VHH nanobody against a PemK/MazF family toxin, working through the changes

The target is a type II toxin-antitoxin system PemK/MazF family toxin from Bacillaceae, and the binder is a nanobody.

Target sequence: MIRMMDIMMFEKRDIVLVPFPFSDKDASKRRPAVILSHNEHYRRYGKYVCAAITSQANSKLRNRYEYKLMDTLSVGLIYADQWVLPNKIFTIEDRLIIKKLGAMSEYDFNQVISMFYEIFF

Starting nanobody: EVKLVESGGGLVQPGGSLRLSCAASGSTSIPRLMGWYRQTPGKQRDLVADIISTGLTNYGDSVKGRFTISRDNTKNTVYLQMNSLKPEDTAVYYCYGYLGGSIEYWGQGTQVTVSS

Here is the predicted structure of the unmutated complex.
């Protein structure tokens, strides 16, 4: 019944293209990000919780606060070496997401979530 | 079924202008993203410009300041105003539409030739 809403909604583990620094006024830069929040969070609050994906690792915190993705080109990313930085978490409205690039593998996603736990505990 | 119908290509002298149009027919919803890519023989398709349904635009570096993308959501139509055309703008220009999810569409392409 609500097929159009299902087609338009992004889901947990989706890799999406977003404007950076996430402003209506500056669309000159676009970055991939993974949706961390589960689908019910969006349905209730109208926003996605995301983590940025980068082709440059944080050299100050290398190997402690970064996760190198195992699957990149196969899931819609354009660089073979890309990382999720857990300290680059943000929220974004649906209307600012440009498009879906693919979906992060379950293995990589679970590792990213585990890394977030390490930051807080 | 959604079809992208392109118009406006052709031959123009350097410094001239062209306006491309692309209508998304058969869609009951507004495509989230519409835009234009271009391709020369032997090369990959390059982004020229795109625009999301809320009006946020993006341009390839080589066309910033010369090209303007716009859309009319009531007609599901995207426009590309191309000013100050250069020979290096010569390419086949493809309309692109992204409805949502994993659903995207491409037009058949229209030739733009900039030559004296």

Everything below, the structures as well as the effects on binding, was computed, and none of it was measured in a lab.

The first variant carried L99P. L99 sits in CDR3, the third binding loop, and in the starting design its side chain rested against the target's M8. Swapping in L99P was predicted to leave a much weaker binder of the target, so the starting design stayed the incumbent. The model could not place P99 reliably. Proline is smaller than leucine and stiffens the backbone, so the likely problem is a poorer fit to M8, a disturbed loop, or both.

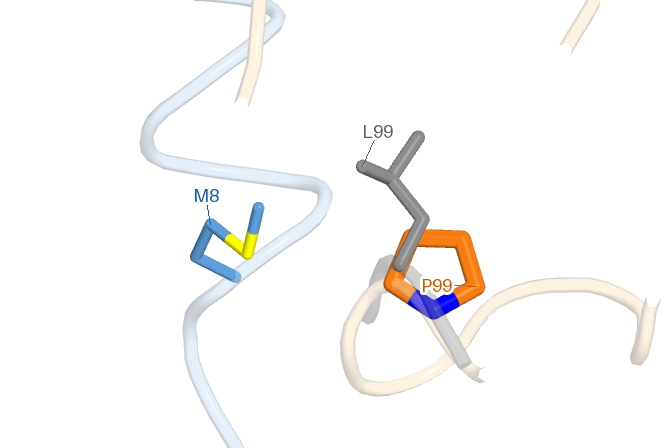
Close-up of L99P with the target's M8, the old side chain in gray, the new one in orange and the target in blue. Throughout, dashed lines are the polar contacts of just the one model drawn; only those that persist from model to model count as bonds in the text.

The next change was S53I in CDR2. S53 had no lasting contact with the target. Under S53I, predicted affinity for the target went down, by a clear margin though not a drastic one, and the incumbent was kept. I53 only grazed the target's R95, while S29 in CDR1 picked up a contact with the target's M8. Those contacts don't explain the loss. At most, a greasy side chain that finds so little to cover probably has little to offer here.

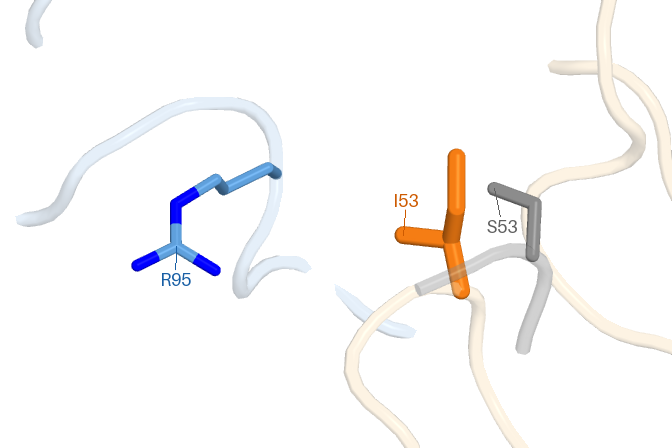
Close-up of S53I with the target's R95.

Then came Y98F in CDR3. Y98 lay against the target's K99, and its side chain hydrogen-bonded to the backbone of the target's K100. Grafting Y98F onto the incumbent was predicted to loosen its grip on the target badly, and the change was dropped. F98 had no trustworthy placement. Phenylalanine keeps the ring but lacks the hydroxyl, so it cannot make that side-chain hydrogen bond, which is probably a large part of the loss.

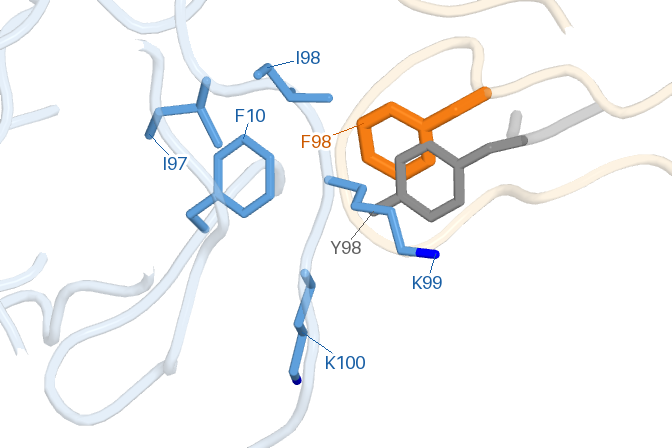
Close-up of Y98F with the target's F10, I97, I98, K99 and K100.

The same position was tried with Y98E, replacing the same contacts with K99 and K100 of the target. On paper, a negative charge beside two lysines looks reasonable. Swapping in Y98E was nevertheless predicted to leave a far weaker binder, and the incumbent stood. No dependable position emerged for E98. Glutamate has no aromatic ring, and the attraction of opposite charges apparently did not make up for losing it.

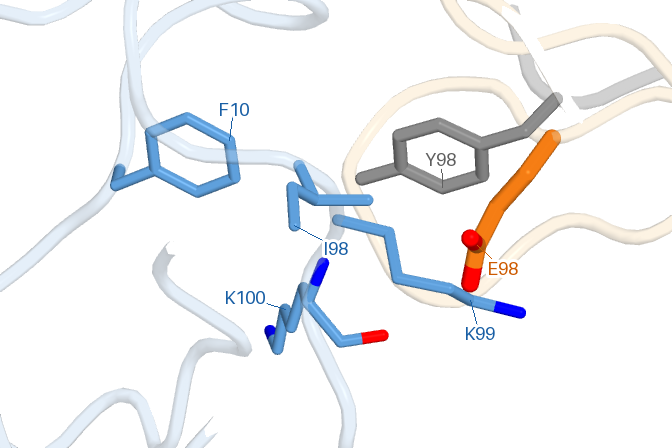
Close-up of Y98E with the target's F10, I98, K99 and K100.

G100Y moved along CDR3 to a glycine that made only slight contact with the target's M8. Under G100Y, predicted affinity for the target went down steeply, and the incumbent was unchanged. Y100 could not be placed with any confidence. Glycine has no side chain, so the likely trouble is that a large ring has no room at this spot.

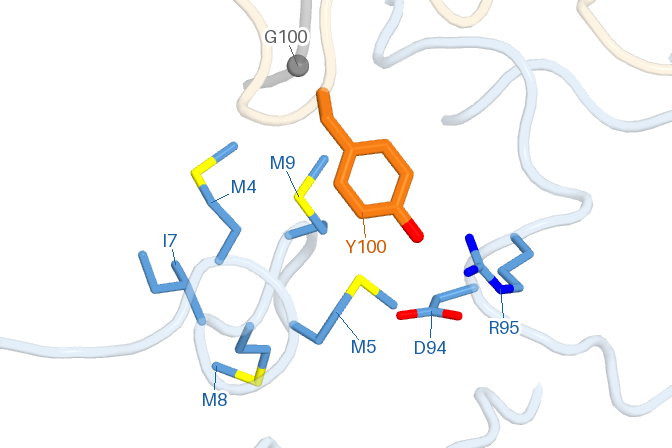
Close-up of G100Y with the target's M4, M5, I7, M8, M9, D94 and R95.

G101Y put the same residue one position further on. G101 made only light contact with the target's I7 and K100. Grafting G101Y onto the incumbent was predicted to loosen its grip on the target severely, so it was not carried forward. Again the model gave no reliable placement for the new side chain. A bulky, rigid ring is probably a poor fit here too.

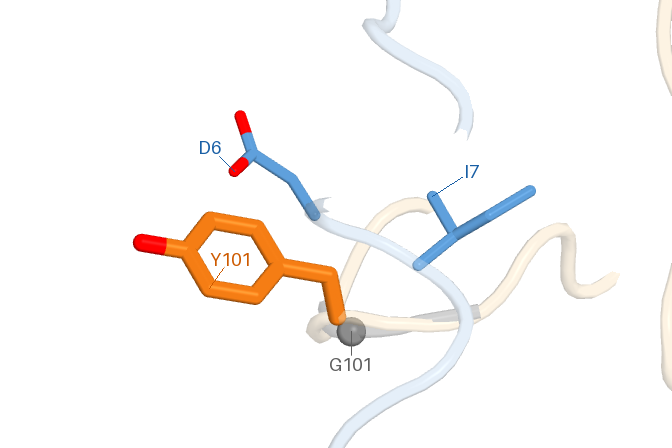
Close-up of G101Y with the target's D6 and I7.

The next variant combined two changes, I30M in CDR1 and N58H in CDR2. I30 had no steady contact with the target, while N58 lay against the target's R30. Swapping in I30M and N58H was predicted to leave an equally good binder of the target, and the incumbent was retained. M30 still touched nothing steadily. H58 stayed against R30, and its side chain added a hydrogen bond to the backbone of the target's S28. That extra bond brought no visible benefit, though with two changes made together, a small gain from one could be hiding a small cost from the other.

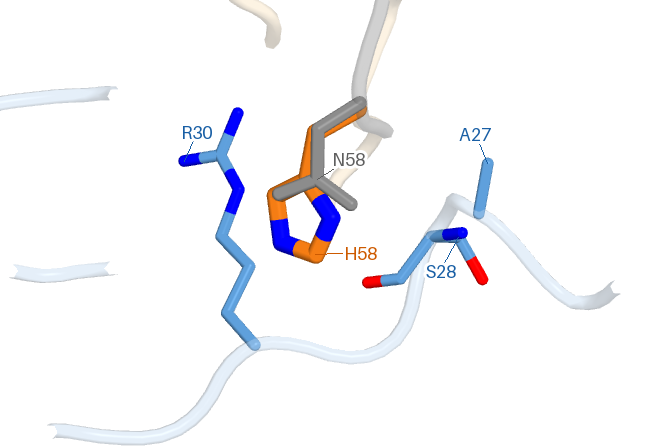
Close-up of N58H with the target's A27, S28 and R30.

T54V was a small change in CDR2. T54 rested against the target's R95. Under T54V, predicted affinity for the target went up by a clear margin, and this variant became the new incumbent, so V54 is carried forward from here. V54 kept the contact with R95, and its neighbor I52 now also reached the target's L96. Valine is about the size of threonine but has no hydroxyl, so the gain probably comes from a less polar surface in this part of CDR2.

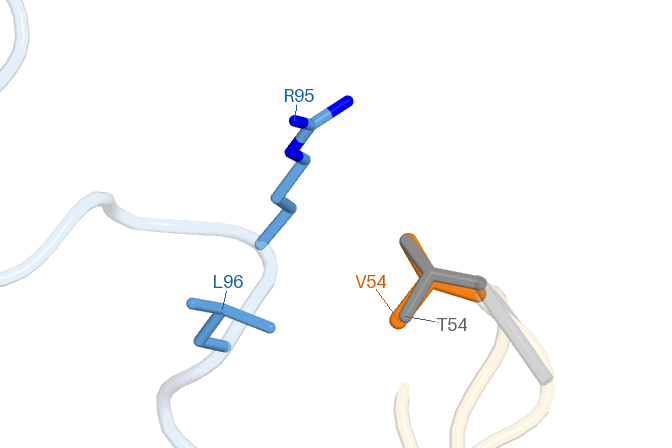
Close-up of T54V with the target's R95 and L96.

Two changes were then made to the new incumbent, R32Y in CDR1 and V54W in CDR2. R32 was a busy residue: it packed against the target's F10 and I98, formed a salt bridge with the target's D94, and hydrogen-bonded through its side chain to the backbone of D94 and I97. V54 lay against R95. Grafting R32Y and V54W onto the incumbent was predicted to loosen its grip on the target drastically, and both were discarded. Neither new side chain had a believable placement. Tyrosine has no positive charge to pair with D94, which likely hurt, but the variant cannot show how much of the damage came from the tryptophan.

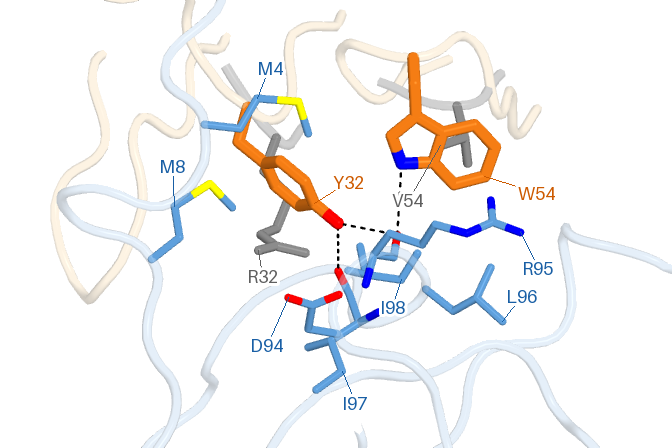
Close-up of R32Y and V54W with the target's M4, M8, D94, R95, L96, I97 and I98.

Another pair followed, L33N in CDR1 and Y98I in CDR3. L33 packed on the target's I98, and Y98 still had its contacts with K99 and the backbone of K100. Swapping in L33N and Y98I was predicted to leave a far weaker binder, and the incumbent held. The model settled on no clear position for either residue. Asparagine is polar where L33 met a greasy isoleucine, and isoleucine has neither the ring nor the hydroxyl of tyrosine. Either could be to blame.

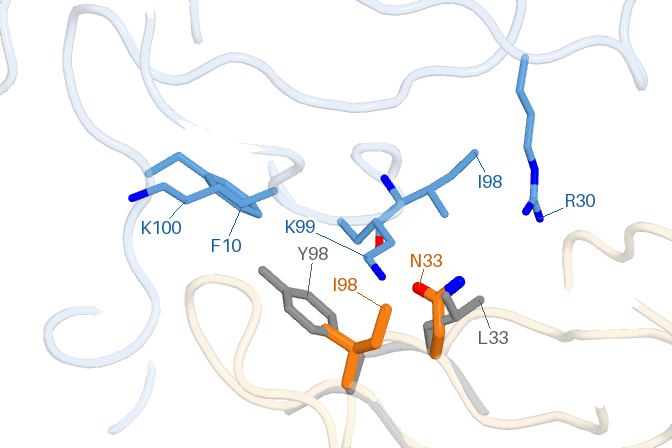
Close-up of L33N and Y98I with the target's F10, R30, I98, K99 and K100.

L33Q tested position 33 alone, again replacing the leucine that packed on the target's I98. Under L33Q, predicted affinity for the target fell sharply, and the change was rejected. Q33 could not be placed reliably. A polar side chain is probably a poor partner for I98.

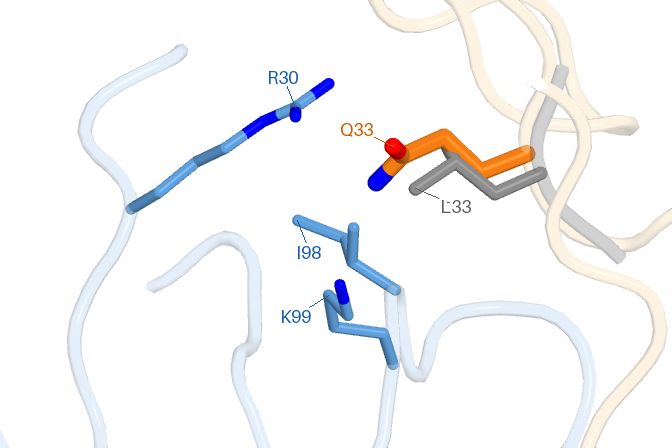
Close-up of L33Q with the target's R30, I98 and K99.

L33Q then came back together with N58D. As before, L33 packed on I98 and N58 on R30, both on the target. Grafting L33Q and N58D onto the incumbent was predicted to loosen its grip on the target heavily, so neither was kept. No firm placement came out for Q33 or D58. Aspartate could in principle pair with the positive charge of R30, but L33Q was already very damaging alone, so this says little about D58 itself.

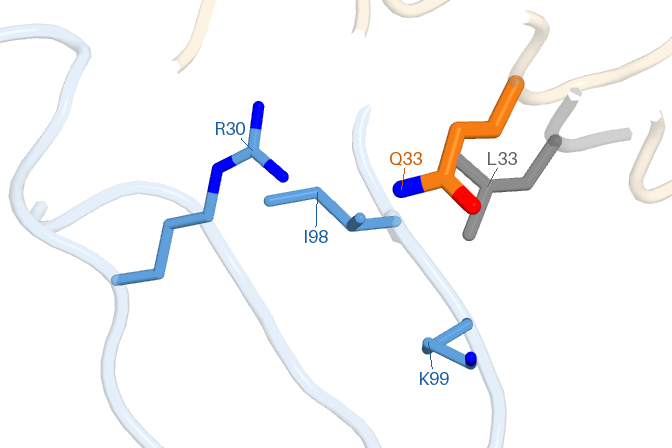
Close-up of L33Q with the target's R30, I98 and K99, from the variant that also carried N58D.

The next pair was L33Y and Y98W, at the positions contacting the target's I98 and its K99 and K100. Swapping in L33Y and Y98W was predicted to leave a much weaker binder of the target, and the incumbent remained. This time the contacts were visible. Y33 packed on I98 and K99, and W98 on M9, F10, K99 and K100, but W98 no longer had the hydrogen bond to the backbone of K100, and E104 in CDR3 lost its salt bridge with K99. More surface contact apparently did not pay for those lost polar contacts.

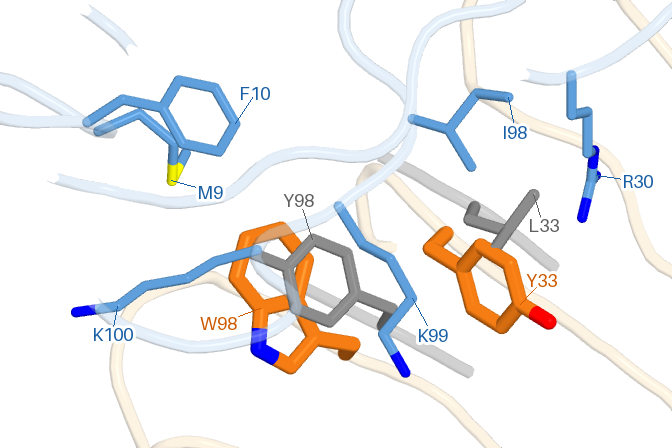
Close-up of L33Y and Y98W with the target's M9, F10, R30, I98, K99 and K100.

L33I was the mildest change at position 33, one greasy side chain for another of the same size, against the same I98. Under L33I, predicted affinity for the target still went down by a wide margin, and the incumbent was left alone. I33 had no reliable placement. Since polarity and size barely differ, the shape of leucine itself probably matters.

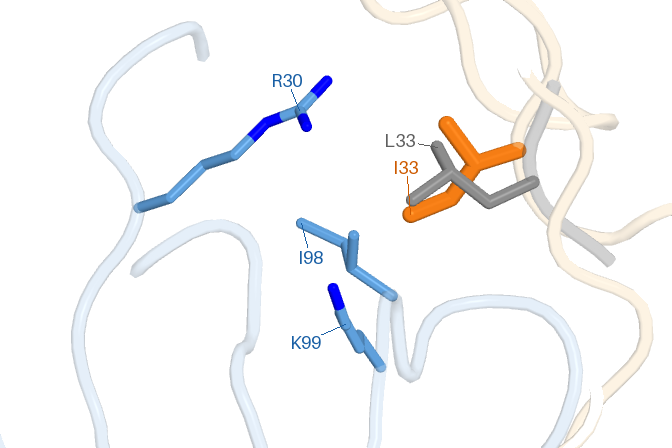
Close-up of L33I with the target's R30, I98 and K99.

G101Q returned to the CDR3 glycine, which in the incumbent only brushed the target's M8 and K100. Grafting G101Q onto the incumbent was predicted to leave its grip on the target unchanged, and the incumbent stayed. Q101 made equally light contact with D6, M9 and K100. A flexible, polar chain is probably easier to accommodate here than a tyrosine ring, but it earned nothing.

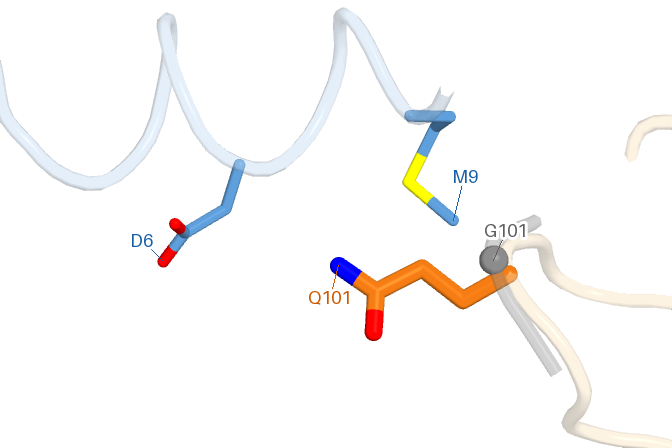
Close-up of G101Q with the target's D6 and M9.

The last variant paired S29F in CDR1 with N58Y in CDR2. S29 made only faint contact with the target's M4 and M8, and N58 lay against R30. Swapping in S29F and N58Y was predicted to leave a clearly stronger binder of the target, and both changes were kept. F29 packed on M4 and I7, Y58 covered S28 as well as R30, and L33 gained a contact with K99. Larger aromatic side chains probably bury more of the target at both places, though the two contributions cannot be separated.

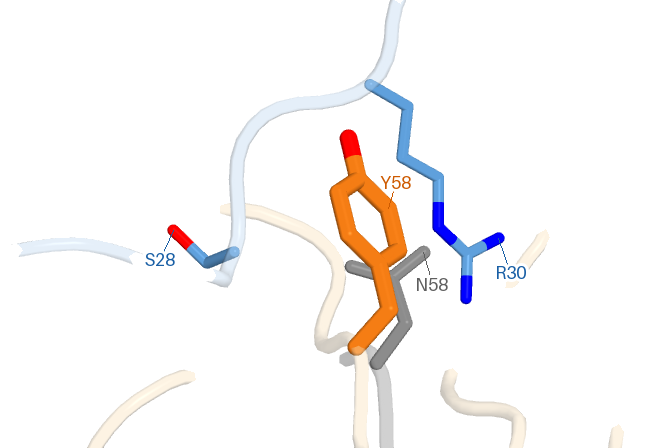
Close-up of N58Y with the target's S28 and R30.

That makes this last variant the best design overall, with T54V, S29F and N58Y added to the starting nanobody. Its modelled interface is only moderately confident.

Final nanobody: EVKLVESGGGLVQPGGSLRLSCAASGSTFIPRLMGWYRQTPGKQRDLVADIISVGLTYYGDSVKGRFTISRDNTKNTVYLQMNSLKPEDTAVYYCYGYLGGSIEYWGQGTQVTVSS

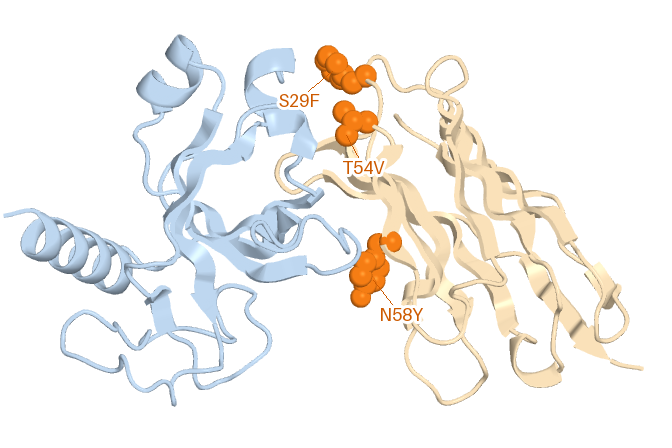
The whole final complex, target in pale blue and binder in pale orange, with the side chains that differ from the start as orange spheres.

As for what this target wants from a binder, the predictions favor keeping L33 and Y98 exactly as they are. Position 33 sits against I98 and did badly with glutamine and isoleucine alone, and with asparagine and tyrosine in pairs. Position 98 seems to need both the ring and the hydroxyl, next to K99 and K100. L99 is best not turned into proline, and R32, with its charge facing D94, looks worth keeping, though it was only changed alongside V54W. In CDR2, a small greasy residue is favored at 54, and an aromatic at 58 over R30 looks promising, as does one at 29 over M4 and I7, with the caution that those two were only tested together. Avoid tyrosine at G100 and G101, and isoleucine at 53. D50 facing R30 and E104 facing K99 make sensible charge pairs, but neither was changed directly, so their importance remains an inference.